# Substitutions at a nanobody interface with a bacterial cupin protein

The starting design was a 121-residue nanobody (VHH) modelled against an (S)-ureidoglycine aminohydrolase cupin domain-containing protein from Pseudomonadota. All structures and outcomes here were predicted rather than measured, and real binding may differ. Numbering is sequential along each chain.

Target sequence: MKHDQSRLVRIDPGPLKHPVPGKPRRPISGDAAFRTETAFEGLAGKAEAGVWESTAGSFQANTTGYVEFGHIVEGAARLVDPDGTVHELVPGSSFVMPEGYTGRWEVDQFVKKIYFISRQG

Starting design: EVKLVESGGGLVQPGGSLRLSCAASGRISSVDITGWYRQTPGKQRDLVAGIFSDGSTYYGDSVKGRFTISRDNTKNTVYLQMNSLKPEDTAVYYCAAIFYPGEGYISAAYWGQGTQVTVSS

A model of the two together, with the target as the first chain:
């Protein structure tokens, strides 16, 4: 086994191989369906990276307890801040949701991102 | 770690019912979602149902109205009541425990070994 040596973990944003389907915890409208493939977990579960996709819908974004870096690789979405500011996200867009961010996602058709999460300990 | 043991699968006629159980043990206090997934050979796992730690539930589109997920916290067991079964429901059913990272994703950390459900026409 090669698990005992230090190695780079690559995140491949192509077709997902073993995705876990899910649904928004706090939907707003539509019928969004999620698929997530974790590529990395470290620091005793406090660090995670992977690929996430959503179909059309709107749902809350709530990062209580963690910080998220995200980078859009396919599709499009909006993140809307509590004050109503709209952030258009397209392939190549990068963003950070700080701990405690409470906005919303709006997905018209489809969006795919790579992400890294750091959880409070 | 979390250990999951599924039971309750079997052979049933169309229109019949089965109740699956998923007994959890180990480090279960951090599990936010317990879910049921199913898989037929050559396909990716399909979402059946999930239950969040706060008791809210969600379902895959093909089973809404026929299947009910529930939890008994005193036994650390999640149930899937499957009614009005159809041949298309034939699959291996897996239980999964997912640690909560926040809104909008995330992959299962632990899986059971699966239980076969066969609906014969």
């Amino acid at each position: 086994m090669k698990h005992d040596q230090s190695r780079l973990v690559r995140i491949d944003p192509g077709p997902l191989k073993h995705p876990v389907p899910g649904k928004p915890r706090r939907p707003i409208s539509g019928d969004a369906a999620f698929r997530t493939e974790t590529a990395f977990e470290g620091l005793a579960g406090k660090a995670e990276a992977g690929v996430w996709e959503s179909t059309a819908g709107s749902f809350q974004a709530n990062t209580t307890g963690y910080v998220e870096f995200g980078h859009i690789v396919e599709g499009a979405a909006r993140l809307v801040d509590p004050d109503g500011t709209v952030h258009e996200l397209v392939p190549g867009s990068s963003f950070v949701m700080p701990e405690g961010y409470t906005g919303r996602w709006e997905v018209d058709q489809f969006v795919k991102k790579i992400y890294f999460i750091s959880r409070q300990g | 770690e979390v250990k999951l043991v599924e039971s309750g699968g079997g052979l049933v006629q169309p229109g019949g019912s089965l109740r699956l159980s998923c007994a959890a043990s180990g480090r279960i206090s951090s599990v936010d979602i317990t879910g049921w997934y199913r898989q037929t050979p050559g396909k990716q796992r399909d979402l059946v149902a999930g239950i969040f730690s706060d008791g809210s539930t969600y379902y895959g589109d093909s089973v809404k109205g026929r299947f009910t997920i529930s939890r008994d916290n005193t036994k650390n067991t999640v149930y899937l009541q499957m009614n009005s079964l159809k041949p298309e429901d034939t699959a291996v059913y897996y239980c999964a425990a997912i640690f909560y990272p926040g809104e909008g994703y995330i992959s299962a950390a632990y899986w059971g070994q699966g239980t076969q459900v066969t609906v014969s026409s």

The binder surrounded target loop residue R25, with D32 and D54 forming salt bridges to it and F52, Y100 and E103 lying against it. In CDR3, E103 also paired with target R26, while Y105 reached target strand residues W52, E68 and I117. Framework residues Y37, L47 and W111 covered target V20 and P21.

## CDR3 and CDR2 around the target strands and loop

S107R ranked far lower than the starting design. The serine had only grazed target T38 and E48, and the variant could not be placed reliably. A long, positive side chain may have been hard to accommodate there.

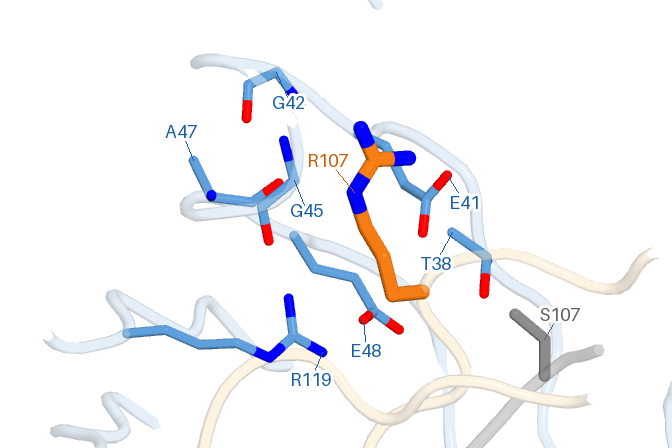
S107R laid onto the earlier pose, with the old side chain gray, the new one orange and target residues including T38, E48 and R119 blue. These views use one predicted model apiece and draw its polar contacts as dashes; the description keeps to bonds found in a majority of the models.

A109I underperformed the starting design in silico. The CDR3 alanine had no consistent target contact and the variant's placement was uncertain, so contacts did not explain the decline.

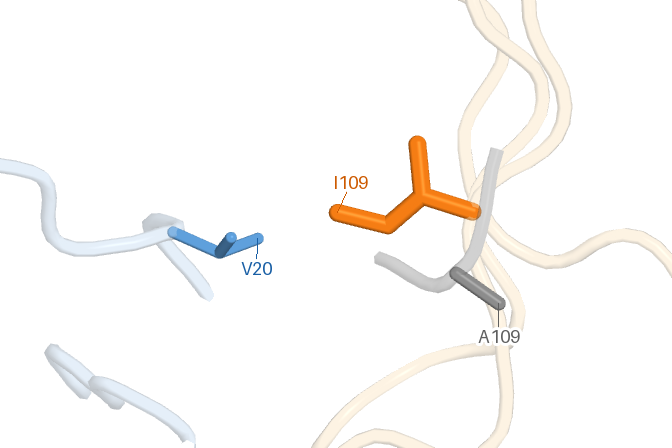
A109I with target V20.

E103T+S107P ranked far below the starting design and gave no dependable pose. Threonine lacks the charge that paired E103 with target R26, and proline restricts the CDR3 backbone. Either could have been responsible.

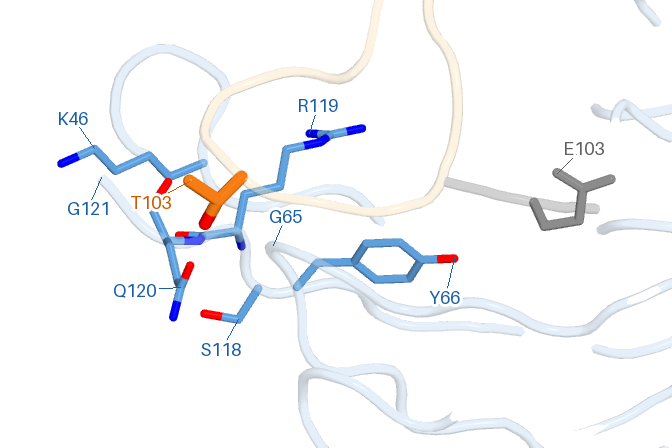
E103T laid onto the earlier pose, with target K46, Y66 and R119.

S53T+D54M+G104V also underperformed the starting design in silico by a wide margin, leaving the binder's position unresolved. S53 had been marginal to target R25, but D54 had formed a salt bridge that methionine cannot make. G104 had hydrogen-bonded to target W52 through its backbone, in a conformation that valine may disfavor.

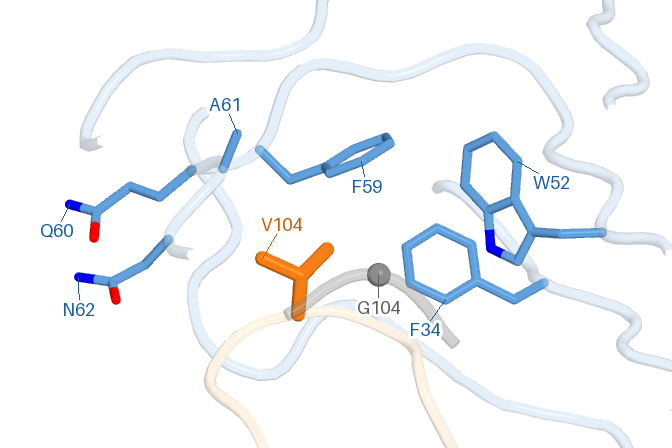
G104V with target F34, W52, F59 and Q60.

Y58W ranked lower than the starting design. The CDR2 tyrosine had rested against target K23, whereas tryptophan found no steady partner. Binder Y37 also lost target V20, and binder D54 its salt bridge to target R25, suggesting that the larger ring unsettled this arrangement.

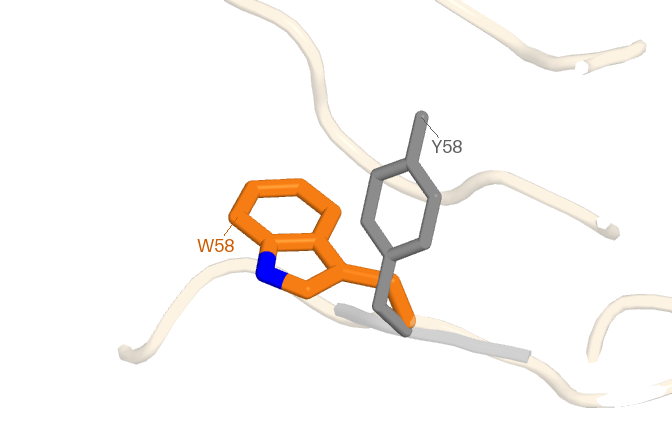
Y58W with the old binder laid onto the new pose and no target residue close enough to draw.

With I106R, the binder ranked far lower than the starting design. Isoleucine had lightly touched target V20, T36, E48 and Y115, and the variant had no reliable placement. This partly nonpolar surface may suit a hydrocarbon side chain better than a charged one.

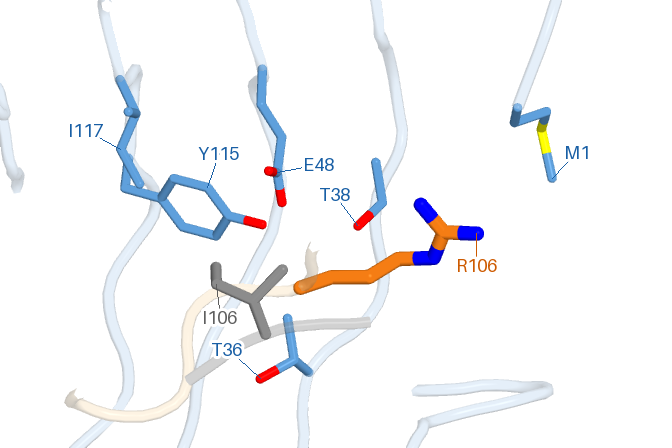
I106R with target T36, T38, E48 and Y115.

I106K likewise greatly underperformed the starting design in silico, again with an uncertain pose. Target E48 was apparently not enough to make either positive residue favorable here, and the starting design remained the best design so far.

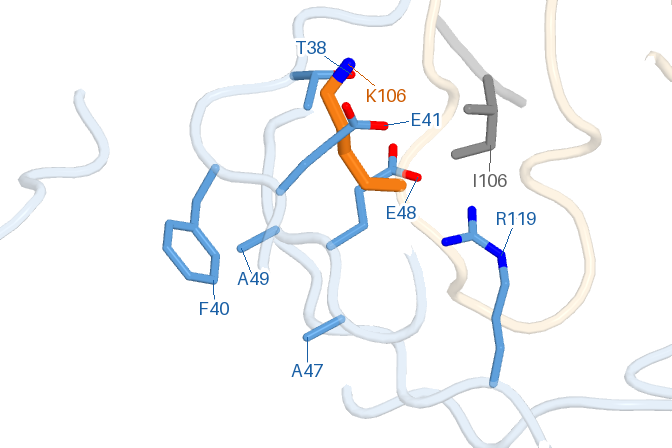
I106K laid onto the earlier pose, with target T38, F40, E48 and R119.

## The surface from target P21 to Y66

Y58W+Y100F+P101F ranked far higher than the starting design and became the best design so far. Where proline had only brushed target Y66, I117 and R119, F101 lay against them, plausibly burying more nonpolar surface. F100 met target V20 and hydrogen-bonded through its backbone to target R25, against which the tyrosine had packed. Position 58 moved from target K23 to P21.

The pose shifted as well: binder Y37 left target V20 and P21, while binder Q44 and D46 gained hydrogen bonds to target H18. Because Y58W alone had ranked lower, the gain probably depended on one or both CDR3 substitutions. All three were carried forward.

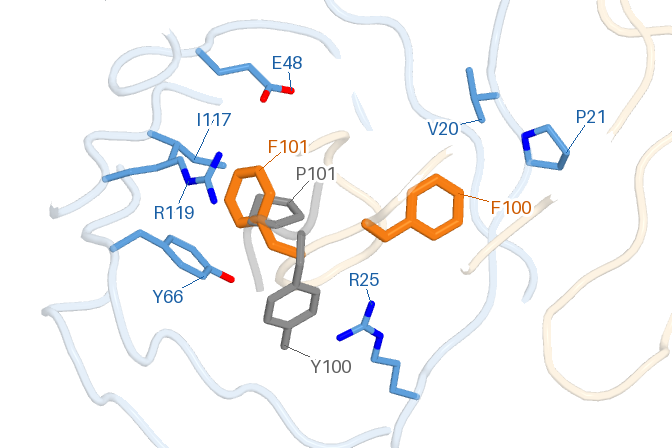
Y100F+P101F with target V20, P21, R25, Y66, I117 and R119.

Y105L+I106V+S107I underperformed the best design so far in silico. L105 kept contact with target Y66, Y115 and I117 but lost the tyrosine's packing with target W52 and E68 and its hydrogen bonds to target E68 and K113. V106 still met target V20, and I107 settled against target R119. Losing the tyrosine's ring and hydroxyl was a plausible cause, though not isolated.

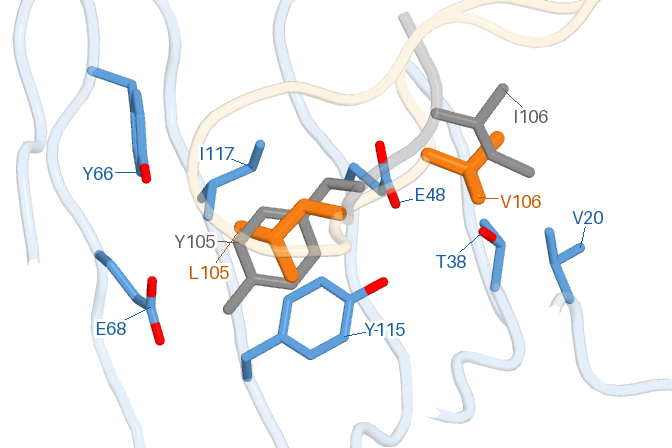
Y105L+I106V with target V20, Y66, E68, Y115 and I117.

S56Y+E103L ranked lower than the best design so far. At CDR2 position 56, packing replaced a hydrogen bond to target K23. L103 removed a negative charge near target E68 and lay among target F34, W52, F59 and W105, but gave up the glutamate's hydrogen bond to target W105. The added packing apparently did not repay the lost polar contacts.

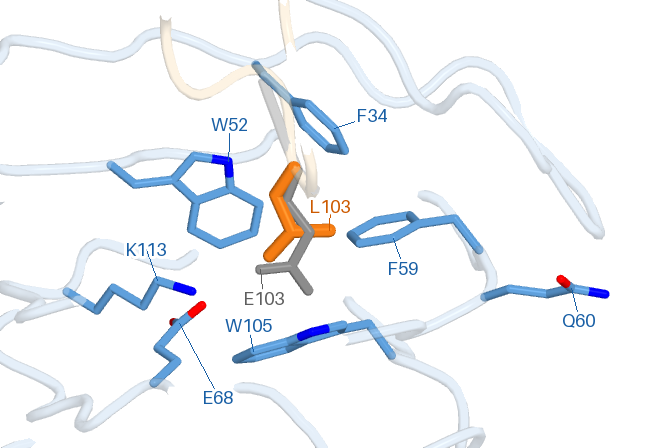
E103L with target F34, W52, F59, E68 and W105.

F100D heavily underperformed the best design so far in silico, and no trustworthy pose emerged. Phenylalanine had covered target V20, a nonpolar contact for which a short, charged aspartate is probably ill suited.

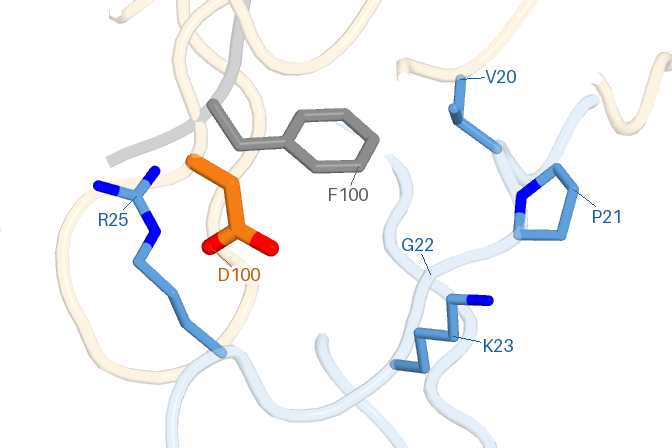
F100D with target V20, P21, G22 and R25.

I33V+D54R ranked far below the best design so far. CDR1 position 33 stayed at the fringe of target P21. R54, however, lost the aspartate's salt bridge to target K23, its partner in the shifted pose, and binder S56 lost its hydrogen bond to the same lysine. Charge reversal was therefore the likelier cause.

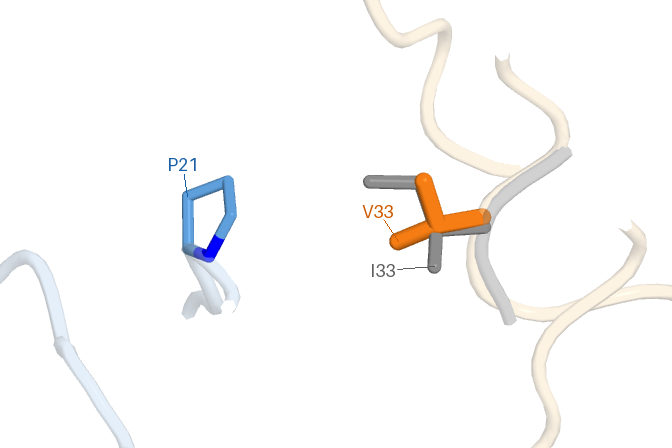
I33V with target P21.

## CDR3 beside target R119

S107D outperformed the best design so far in silico and was kept. Serine had scarcely reached target R119, whereas aspartate formed a salt bridge with it, suggesting that complementary charge drove the gain. Binder F101 also gained contact with target E48, and binder E103 traded packing against target W52 for a hydrogen bond to the backbone of target R25.

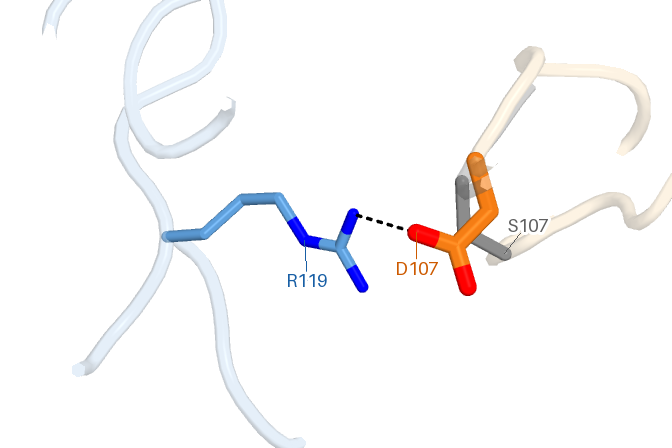
S107D with target R119.

F101E+E103I ranked far lower than the design carrying S107D. E101 formed a salt bridge with target R119 but lost target E48 and I117, while binder D107 lost its own bridge, as though the acids competed. I103 lay among the target's aromatic residues but could not hydrogen-bond to the backbone of target R25. Binder Y105 also lost contact with target W52.

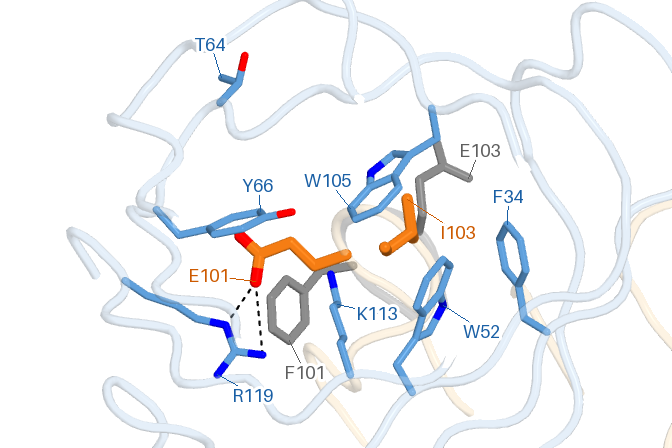
F101E+E103I with target F34, W52, Y66 and R119.

The reversion F101P greatly underperformed the best design so far in silico and could not be positioned with confidence. This variant isolated the phenylalanine, implying that the design relied on its ring lying across target E48, Y66, I117 and R119.

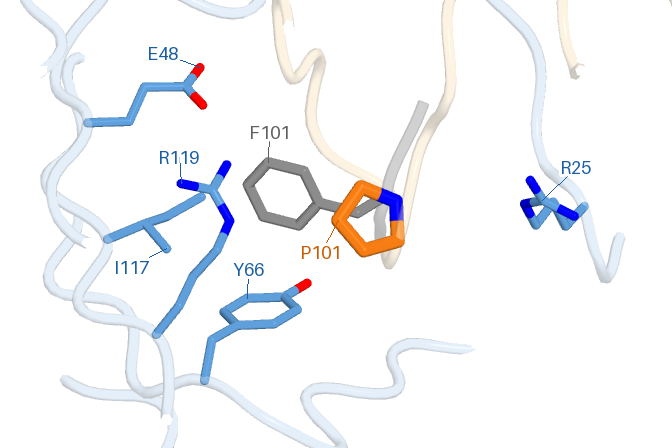
F101P with target E48, Y66, I117 and R119.

E103S+I106L+D107K ranked far lower than the best design so far. K107 gave up the salt bridge to target R119 and met target V20 and T38 instead, while L106 moved from target V20 to Y66, Y115 and I117. S103 lost the glutamate's packing with target P24, F34 and F59, and binder F101 lost target E48 and I117. Repulsion from target R119 may have helped to rearrange CDR3.

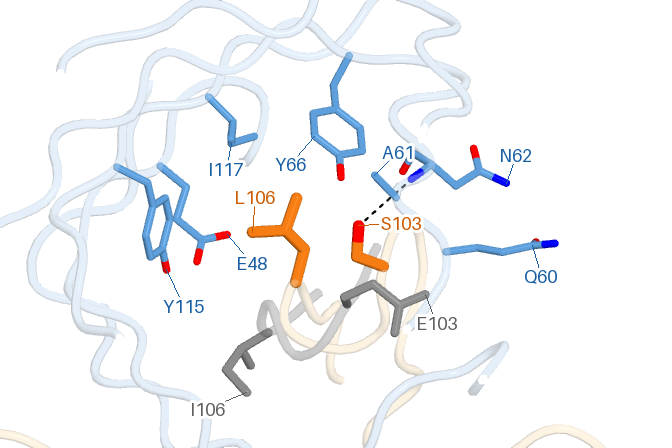
E103S+I106L with target N62, Y66, Y115 and I117.

## The interface margins and the loop around target R25

V31I+A109I outperformed the best design so far in silico, and both substitutions were retained. Neither position contacted the target steadily before or after. Elsewhere, binder I98 gained target V20, and binder E103 gained packing with target R25 and a hydrogen bond to the backbone of target R26. The effect was presumably indirect, perhaps through loop shape. A109I alone had ranked lower in the starting design, so the gain could reflect V31I, the pairing or the changed background.

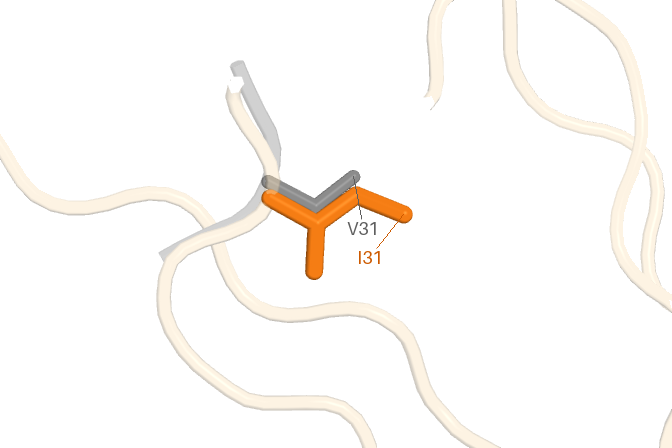
V31I, with no target residue close enough to draw.

W58S+G102I ranked far below the design carrying V31I+A109I. S58 still met target P21, and I102 pressed against target Y66, which glycine had only skimmed. However, the backbone hydrogen bonds from binder F100 to target R25 and from binder E103 to target W52 disappeared, and binder F101 lost target E48. A branched residue in place of glycine may have distorted CDR3, although removing the tryptophan could also have contributed.

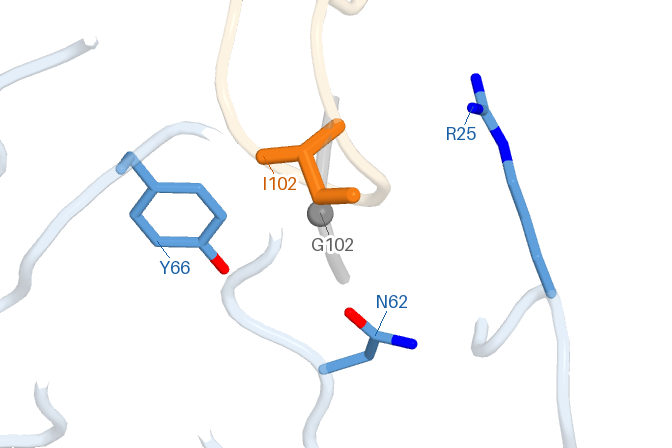
G102I with target R25, N62 and Y66.

## The interface as a whole

The best design overall carried V31I+Y58W+Y100F+P101F+S107D+A109I. It ranked far higher than the starting design, and its interface was predicted with confidence.

Final design: EVKLVESGGGLVQPGGSLRLSCAASGRISSIDITGWYRQTPGKQRDLVAGIFSDGSTWYGDSVKGRFTISRDNTKNTVYLQMNSLKPEDTAVYYCAAIFFFGEGYIDAIYWGQGTQVTVSS

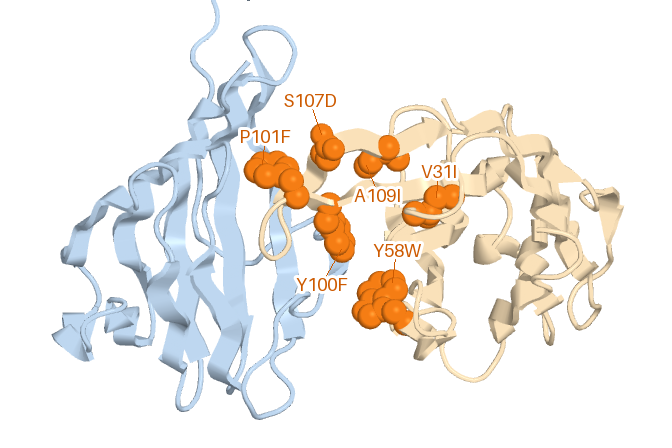
The final complex, with the target pale blue, the binder pale orange and side chains that differ from the start as orange spheres.

The predictions favored an interface carried largely by CDR3. Single substitutions supported an aromatic ring at binder position 101 against target Y66, I117 and R119, a nonpolar ring at 100 over target V20, and an acid at 107 opposite target R119. Combined substitutions suggested, less directly, keeping binder Y105 for its hydrogen bonds to target E68 and K113, binder E103 for the target loop backbone, and glycines at binder positions 102 and 104. In CDR2, the favored arrangement placed acidic D54 and small, polar S56 beside target K23, with binder W58 against target P21.

The predictions disfavored positive charge at binder positions 106 and 107, and probably at 54, as well as acids in place of the rings at 100 and 101. Variants that gained nonpolar packing while losing hydrogen bonds also ranked lower.